User: The target is an HNH endonuclease, or possibly one domain of it: MKSVIGVYLDNSDFFYHRARFLDAIEMIESGFKEYRLAHDDLEALQGNSVFTLQAKALCKSRIDIASKKIERGMSWLRTAEINMGQWYGENLENKRTFVNVENLKDY

The starting binder is an antibody Fv: VH: EVQLLESGGGLVQPGGSLRLSCAASGINLGSYGYMYWVRQAPGKGLEWIGSIDGKDPSLTYYADSAKGRFTISRDNSKNTLYLQMNSLRAEDTAVYYCARDGSDIPETMFLWGQGTLVTVSS VL: DIQMTQSPSSLSASVGDRVTITCQASESVINNYLAWYQQKPGKAPKLLIYRASNLQSGVPSRFSGSGSGTDFTLTISSLQPEDFATYYCQQSNPLQDEIYTFGGGTKVEIK

Backbone model:
Amino acid sequence: MKSVIGVYLDNSDFFYHRARFLDAIEMIESGFKEYRLAHDDLEALQGNSVFTLQAKALCKSRIDIASKKIERGMSWLRTAEINMGQWYGENLENKRTFVNVENLKDY
Amino acid sequence: EVQLLESGGGLVQPGGSLRLSCAASGINLGSYGYMYWVRQAPGKGLEWIGSIDGKDPSLTYYADSAKGRFTISRDNSKNTLYLQMNSLRAEDTAVYYCARDGSDIPETMFLWGQGTLVTVSS
Amino acid sequence: DIQMTQSPSSLSASVGDRVTITCQASESVINNYLAWYQQKPGKAPKLLIYRASNLQSGVPSRFSGSGSGTDFTLTISSLQPEDFATYYCQQSNPLQDEIYTFGGGTKVEIK
């Protein structure tokens, strides 16, 4: 009688890692956008005043942060794929079902 | 229903040790996300103490205030999270909460216990 | 470590007022992993907002979150008597080694 909830509570791992996967995609996409904007701002800065050099340094810092964001997002994506793949291996071979846990916890 | 219940708080002398427990019900601690310990000194704000990964109990993270003195662990067979606190000081006096990620809300303390009070005093 | 500066530390407002609480990070909070919590005296904190702007289920629609990067805002559009509480922001920056930082809190009192 509780088999539906019991079975699909283990699906929480899949949905958690799916959330990580989707967040990783957002992180990568926004990282590339931020990189492009900072790169364009850097190329628009002209001259060698102290004020201009400080502005260039801030743009380079934005580029560095965007690059780290992309790199971390790629790492998250890879880890989320591994964990979802392990869930598939444990569940598809035994049950051949794939169910959204949140849609089932009220049944 | 899903809940977390802390226990093991009490009065302890400086230099002493105490182990807090956080019993989970309605969820499996060994599955997803992070679990957290957060403390709150009387009249003060919230302070993150440390975290443990749901799937890999060797992945633990600590605030600087806890490193070397506190250890987070869990026992999957009892569905319980632990905080071992050693070399306690007066500034460790606080309510200690355990918390956990939601099933689709990573890195966010969705579910909280009621807290347990630790008092470090002579 | 990222420092979270929360402003104001306390405020008094009348029922029906629009209340704004801000949180400023010393570094960009990547991917808007910023949460807001409400804590009433003697109770555990309660999640209101996650990922900067997502309203948690069961939280009244008068609460909203906004912001990105270093500047984040919690807004109560029409303050109610039950909103007397302390509010905390919290970041979980994925570029750090899973370090979590809370703001200092904002105590909201009903005038």

How does it sit on the target?

Expert: The modelling finds no reliable placement for it. Every structure and binding effect here, however plausible, is computed rather than measured. Numbering runs sequentially along each chain. Binder residues are labelled heavy or light, and all others are the target's. Each variant is compared with the template, the best design so far.

User: Following heavy Tyr32Arg + heavy Asp104Pro + light Ile30Arg + light Pro94Ser, how does binding compare with the start?

Expert: It is predicted to be worse. Neither design has a dependable pose, so contacts cannot say why.

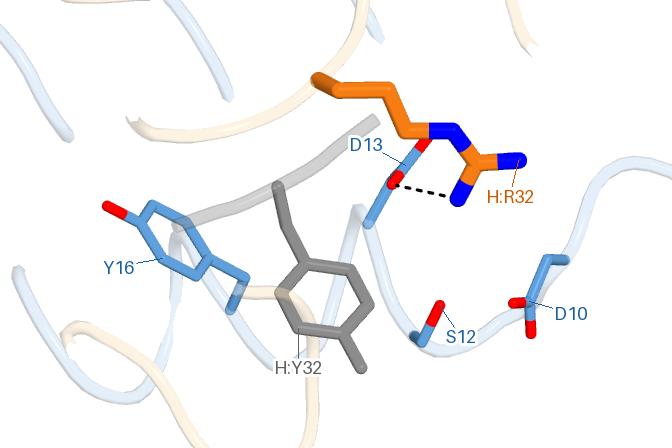
Heavy Tyr32Arg with target Asp10, Ser12, Asp13 and Tyr16, showing old side chains in gray, new in orange and the target's in blue. Only one of the repeated predictions is pictured each time, with dashes for its possible hydrogen bonds; the description keeps to bonds found in a majority of the models.

User: Is light Asn31Asp + light Arg51Gln + light Leu95Ile better, worse or the same?

Expert: Worse, by prediction. These edits make the light loops more negative, but with the placement still uncertain, the cause is unknown.

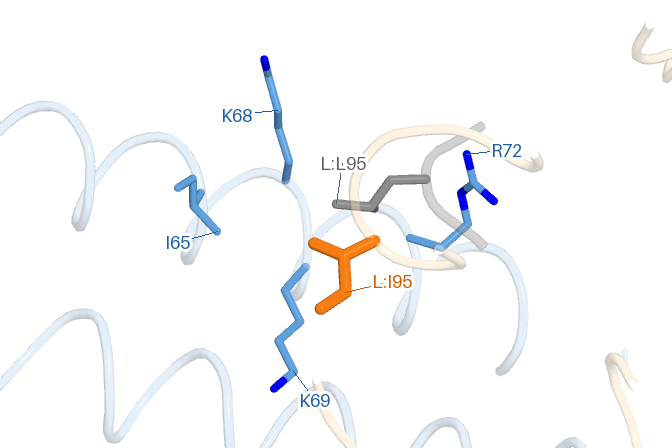
Light Leu95Ile with target Ile65, Lys68, Lys69 and Arg72.

User: Which way would heavy Tyr34Leu + light Asn31Arg move binding?

Expert: Downward, in the model, again with no trustworthy contacts to interpret. The start remains the template.

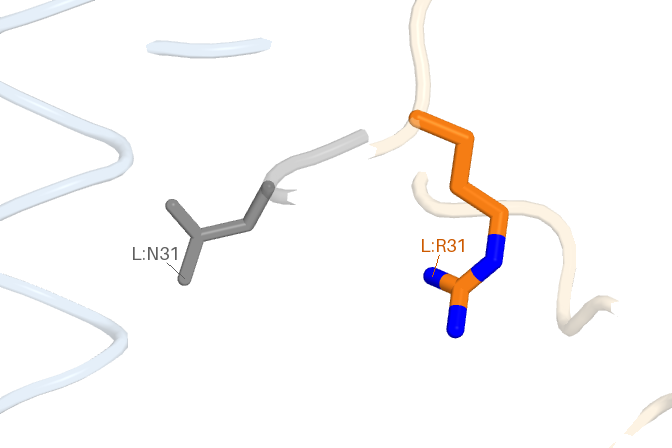
Light Asn31Arg, with the old binder laid onto the new pose and no target residue near enough to draw.

User: How does heavy Ser31Lys + heavy Asp104Asn + light Tyr33Phe compare?

Expert: It is predicted to bind better and becomes the template. A defined pose appears on the target's helices. Heavy Lys31 in CDR-H1 forms a salt bridge with Asp10 and rests against Asp13, heavy Asn104 in CDR-H3 meets Phe15, and light Phe33 in CDR-L1 lies against Asp23 and Trp76. Adding a positive charge and removing a negative one plausibly suits that acidic patch, though no edit can be credited alone.

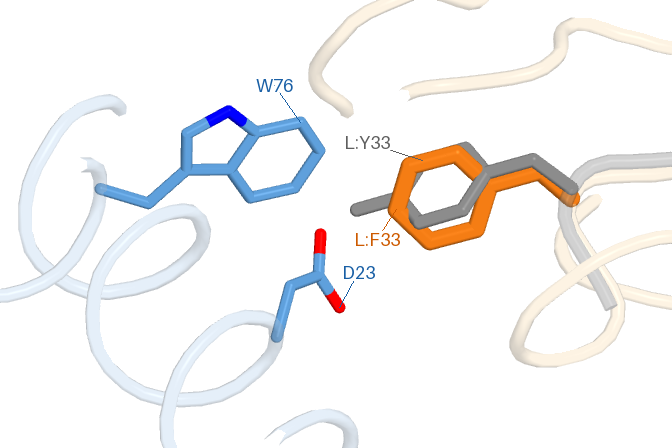
Light Tyr33Phe with target Asp23 and Trp76.

User: Is heavy Leu59Ala + heavy Asp101Glu + light Gln96Ser + light Ile99Arg better, worse or the same?

Expert: Better, as computed, so this is the new template. Heavy Glu101 keeps the aspartate's hydrogen bond and packing with Tyr16, and its longer side chain also reaches Arg20 for a salt bridge. Unedited light Arg51 gains a bridge to Glu26. Light Ser96 now grazes Arg72, while heavy 59 and light 99 make no lasting contact before or after. The new bridges are a plausible explanation.

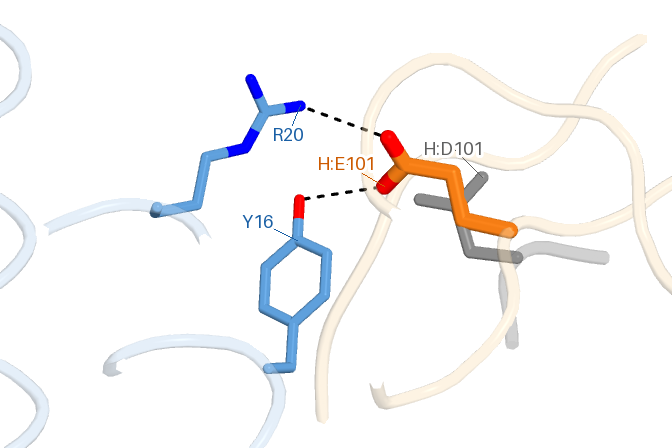
Heavy Asp101Glu with target Tyr16 and Arg20.

User: In what direction would heavy Glu107Phe + light Phe33Tyr move binding?

Expert: Sharply downward, the prediction says. Heavy Phe107 still lies against Arg20 and Trp76 but cannot keep the glutamate's salt bridge to Arg20, and heavy Glu101 loses its bridge too. Light Tyr33 adds a hydrogen bond to Asp23, which apparently cannot offset leaving Arg20 without these partners.

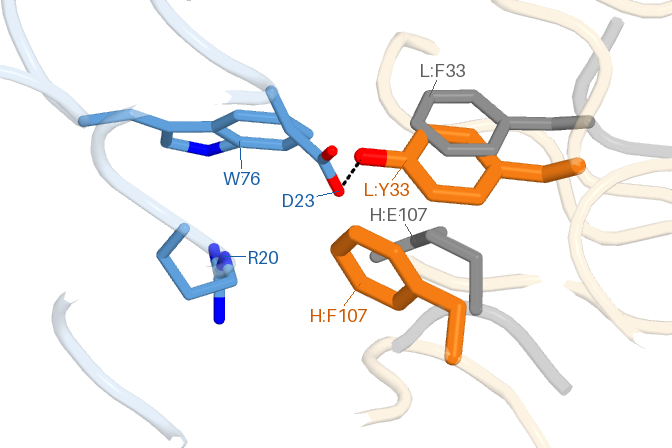
Light Phe33Tyr and heavy Glu107Phe with target Arg20, Asp23 and Trp76.

User: How does the binder fare after heavy Gly102Ala + heavy Asn104Arg + light Pro94Phe?

Expert: Predicted binding is far worse, and the pose becomes uncertain. In the template, light Pro94 in CDR-L3 nestles against Met27 and Trp76, its backbone hydrogen-bonding to Arg72. Heavy Gly102 only brushes Tyr16, and heavy Asn104 brushes Phe15 and Ala19. All three replacements are larger and may crowd the interface or reshape the loops.

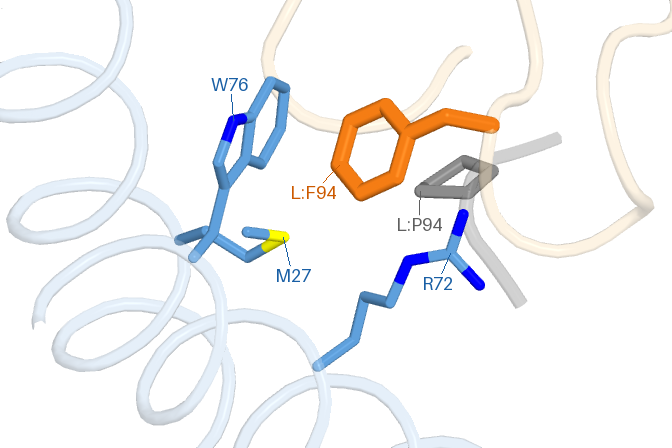
Light Pro94Phe with target Met27, Arg72 and Trp76.

User: Is heavy Tyr34Asp + heavy Pro106Ala + heavy Glu107Ile + light Glu98Ile better, worse or the same?

Expert: Much worse in the model, with no reliable pose. The edits remove heavy Glu107's charge and the heavy Pro106 ring that sits on Tyr16, Ala19 and Arg20. Heavy Tyr34 and light Glu98 also skimmed Arg20, so disruption around that arginine is a likely cause.

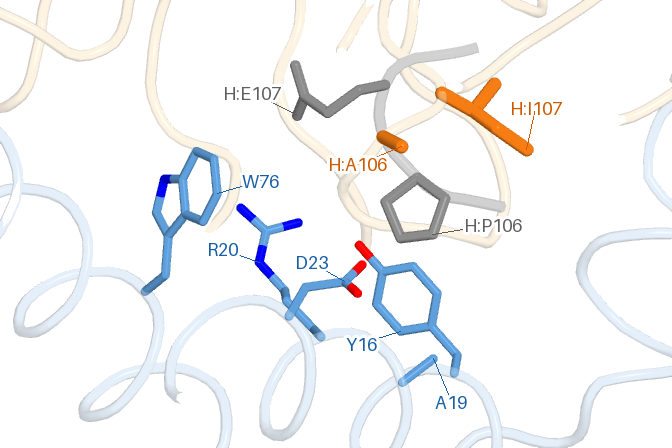
Heavy Pro106Ala and heavy Glu107Ile with target Tyr16, Ala19, Arg20, Asp23 and Trp76.

User: Where would heavy Tyr32Ser + heavy Ser103Ala + heavy Pro106Glu + heavy Glu107Ala take binding?

Expert: Far downward, by prediction, leaving the placement unresolved. Heavy Tyr32 covered Ser12, Asp13 and Tyr16, a surface serine is probably too small to span. Heavy Ser103 touched Ser12 and made a backbone-to-backbone hydrogen bond with Tyr16. Moving the glutamate from heavy 107 to 106 does not compensate in this combination.

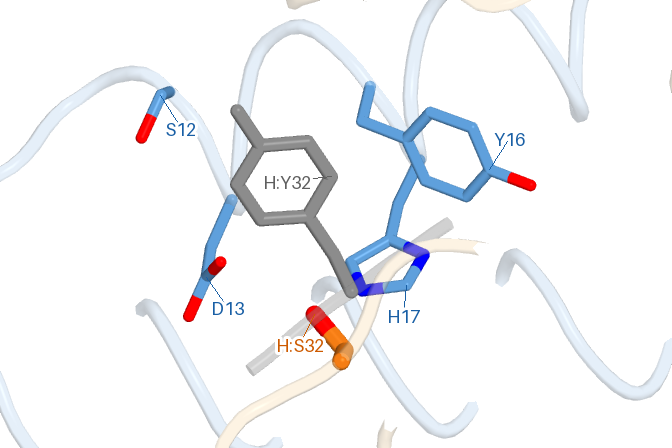
Heavy Tyr32Ser, laid onto the template's pose, with target Ser12, Asp13, Tyr16 and His17.

User: How does heavy Lys55Asp + heavy Ser103Ile + light Phe33Leu + light Asp97Phe compare?

Expert: It is expected to bind far worse and cannot be placed reliably. Heavy Lys55 in CDR-H2 donated a hydrogen bond to Asn83, which an aspartate side chain cannot normally do. Branched heavy Ile103 may crowd the backbone approach to Tyr16, light Leu33 offers Trp76 no ring, and light Asp97's faint contact with Arg72 is replaced too. Any of these could contribute.

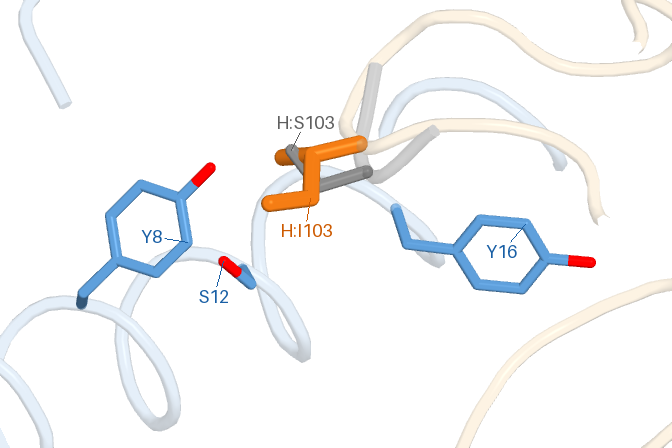
Heavy Ser103Ile with target Tyr8, Ser12 and Tyr16.

User: Is heavy Tyr32Ile + light Phe33Gly + light Pro94Tyr better, worse or the same?

Expert: Far worse, as modelled, with no convincing pose. The aromatic rings facing Tyr16 and Trp76 go, along with the proline beside Met27. Lost packing under both chains probably explains it.

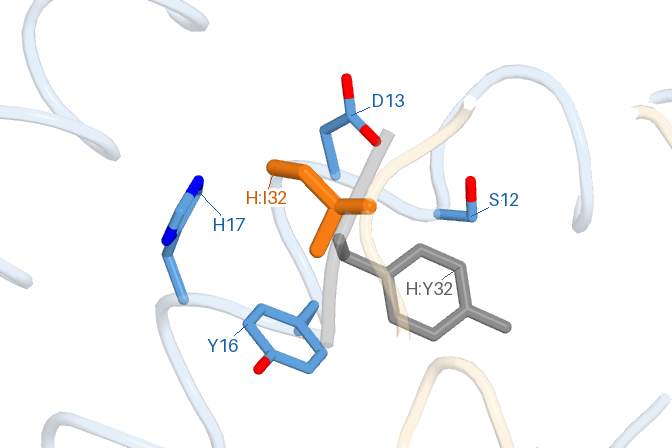
Heavy Tyr32Ile with target Ser12, Asp13, Tyr16 and His17.

User: Which way would heavy Tyr34Val + light Glu98Asp move binding?

Expert: Downward in the prediction, though a pose persists. Both shorter side chains lose their glancing contact with Arg20, and heavy Val34 still grazes Tyr16. Heavy Glu101 also loses its bridge to Arg20, and heavy Glu107 its packing there. These peripheral residues may help hold the arginine in position.

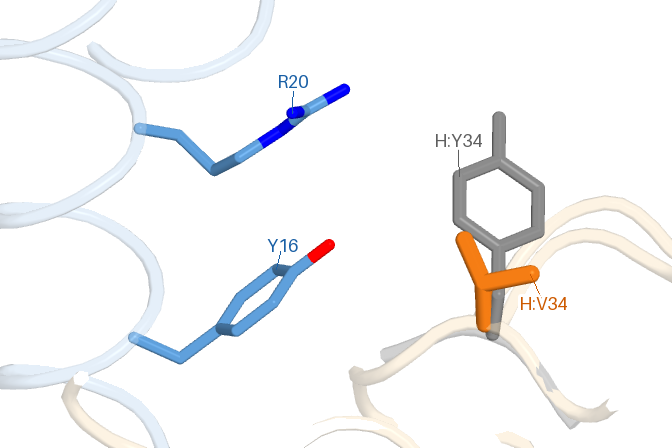
Heavy Tyr34Val with target Tyr16 and Arg20.

User: Following heavy Tyr34Ile + light Asn31Asp + light Phe33His, how does binding compare?

Expert: It is predicted to be much worse, and the pose is no longer dependable. Light Asn31 hydrogen-bonded to Asp23's backbone and lay against Glu26 and Met27. Aspartate lacks that donor and may be repelled by the acids, while the smaller rings or chains at light 33 and heavy 34 may weaken packing.

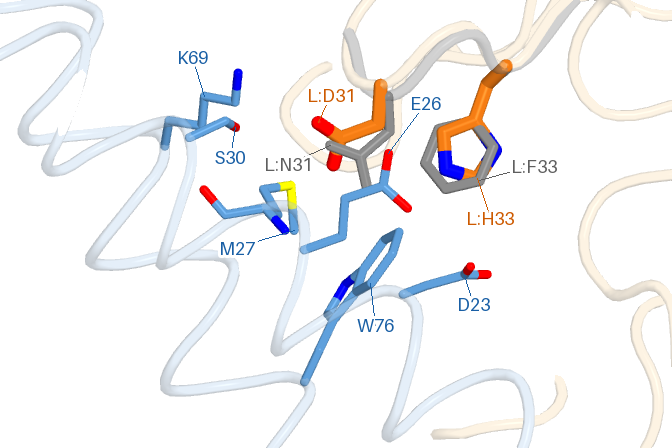
Light Asn31Asp and light Phe33His, laid onto the template's pose, with target Asp23, Glu26, Met27, Ser30, Lys69 and Trp76.

User: Is heavy Glu107Asp + light Asn31Phe + light Arg51Gly + light Leu95Pro better, worse or the same?

Expert: Far worse, by computation, with no clear placement. Light Arg51 in CDR-L2 bridged Asp23 and Glu26, which glycine cannot do, and light Phe31 lacks asparagine's amide. Light Leu95 lay along Lys68, Lys69 and Arg72, probably using their hydrocarbon stems. Heavy Asp107 keeps the charge but may fall short of Arg20. The effects cannot be separated.

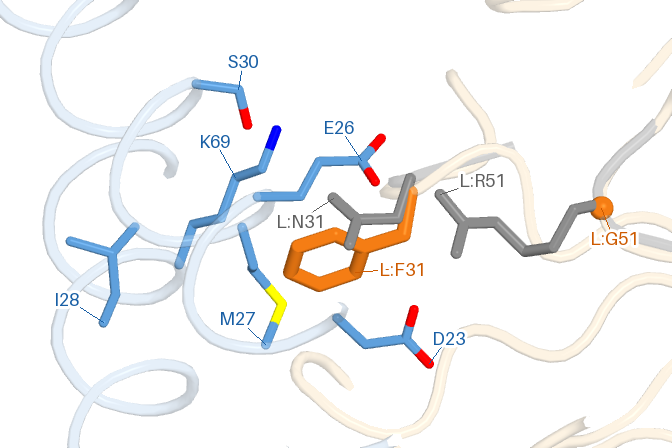
Light Asn31Phe and light Arg51Gly, laid onto the template's pose, with target Asp23, Glu26, Met27, Ile28, Ser30 and Lys69.

User: In what direction would light Phe33Ile + light Pro94His + light Ser96Thr move binding?

Expert: Steeply downward, the model suggests, and the pose is in doubt. Light Ser96 scarcely reached Arg72, so replacing the two light residues that flank Trp76 seems the likelier cause.

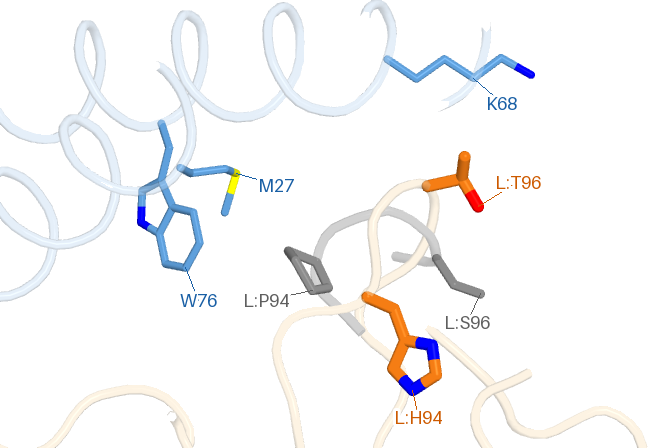
Light Pro94His and light Ser96Thr with target Met27, Lys68 and Trp76.

User: How does heavy Phe110Tyr + light Phe33Tyr compare?

Expert: It is predicted to bind better and becomes the template. Restored light Tyr33 keeps the packing on Asp23 and Trp76, and its hydroxyl adds a hydrogen bond to Asp23. Heavy 110 has no stable target contact either way, though an indirect effect is possible. This also points to heavy Glu107Phe as the problem in the earlier pairing with light Phe33Tyr.

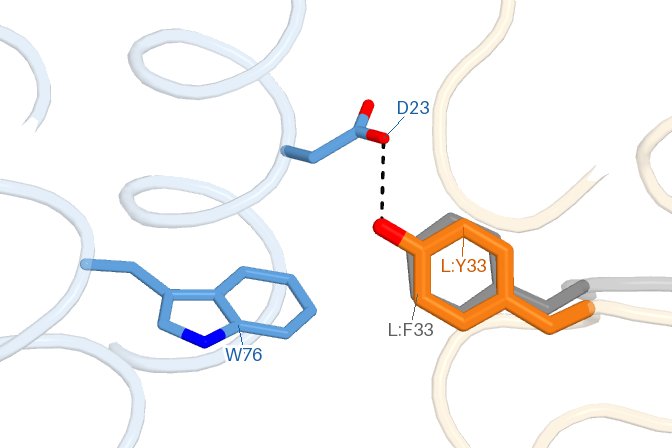
Light Phe33Tyr with target Asp23 and Trp76.

User: Is heavy Gly33Asn + light Tyr33His + light Pro94Phe + light Leu95Tyr better, worse or the same?

Expert: Far worse, by prediction. Light His33 keeps the Asp23 hydrogen bond but loses Trp76, and light Tyr95 retains Lys69 but loses Lys68 and Arg72. Light Phe94 keeps proline's contacts and adds Asp23, while heavy 33 still just grazes Tyr16. Elsewhere, heavy Lys31 trades packing on Asp13 for a salt bridge, heavy Tyr32 shifts from Ser12 to His17, heavy Asn104 settles on Phe15, and heavy Ser103 loses its backbone bond to Tyr16. The losses apparently outweigh the gains.

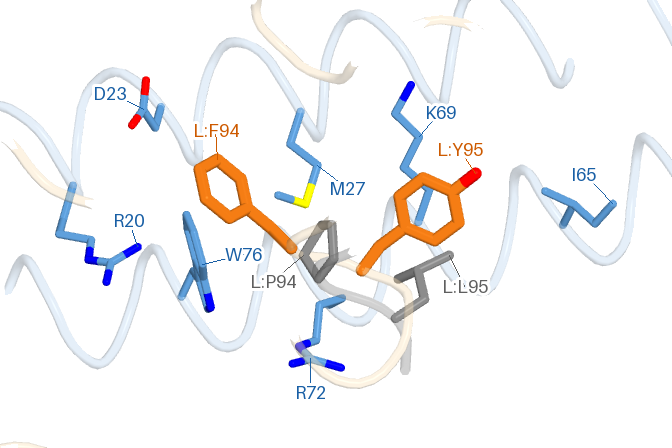
Light Pro94Phe and light Leu95Tyr with target Arg20, Asp23, Met27, Ile65, Lys69, Arg72 and Trp76.

User: Which design is best overall?

Expert: The one carrying heavy Ser31Lys + heavy Leu59Ala + heavy Asp101Glu + heavy Asp104Asn + heavy Phe110Tyr + light Gln96Ser + light Ile99Arg, with light 33 back at tyrosine: VH: EVQLLESGGGLVQPGGSLRLSCAASGINLGKYGYMYWVRQAPGKGLEWIGSIDGKDPSATYYADSAKGRFTISRDNSKNTLYLQMNSLRAEDTAVYYCAREGSNIPETMYLWGQGTLVTVSS VL: DIQMTQSPSSLSASVGDRVTITCQASESVINNYLAWYQQKPGKAPKLLIYRASNLQSGVPSRFSGSGSGTDFTLTISSLQPEDFATYYCQQSNPLSDERYTFGGGTKVEIK

It is predicted to bind far better than the start, with moderate confidence in the interface.

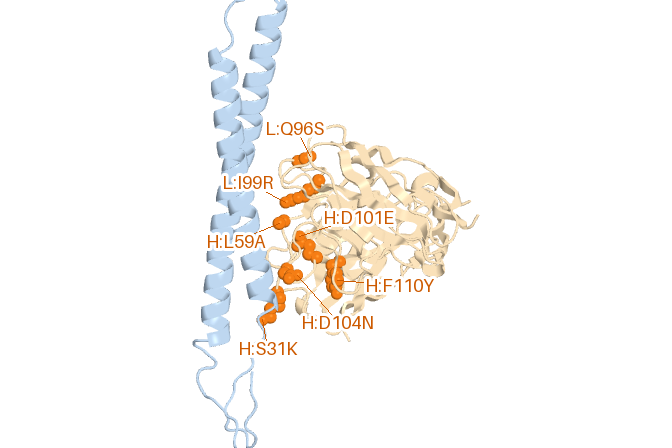
The final complex, with the target pale blue, the binder pale orange and side chains that differ from the start as orange spheres.

User: What does this target want from a binder?

Expert: The predictions favor matched charges around close packing, although grouped edits leave individual contributions uncertain. Arg20 pairs with glutamates at heavy 101 and 107, with heavy Pro106 packed alongside. Nearby light Arg99 shares Arg20's charge, so it is not evidently helpful. Asp23 and Glu26 suit light Arg51, and Asp23 also accepts hydrogen bonds from light Asn31 and light Tyr33.

Around Ser12, Asp13 and Tyr16, the models favor heavy Lys31, aromatic heavy Tyr32 and small heavy Ser103, while heavy Lys55 reaches Asn83 and Gln86. Trp76 suits a six-membered aromatic ring at light 33 and compact light Pro94. Aliphatic light Ile30 covers Met27 and Lys69, and light Leu95 lies along Lys68, Lys69 and Arg72.

The predictions argue against removing the acids facing Arg20, shortening heavy Tyr34 and light Glu98 beside it, putting an acid at light 31, shrinking the aromatics at heavy 32 and light 33, or replacing light Pro94.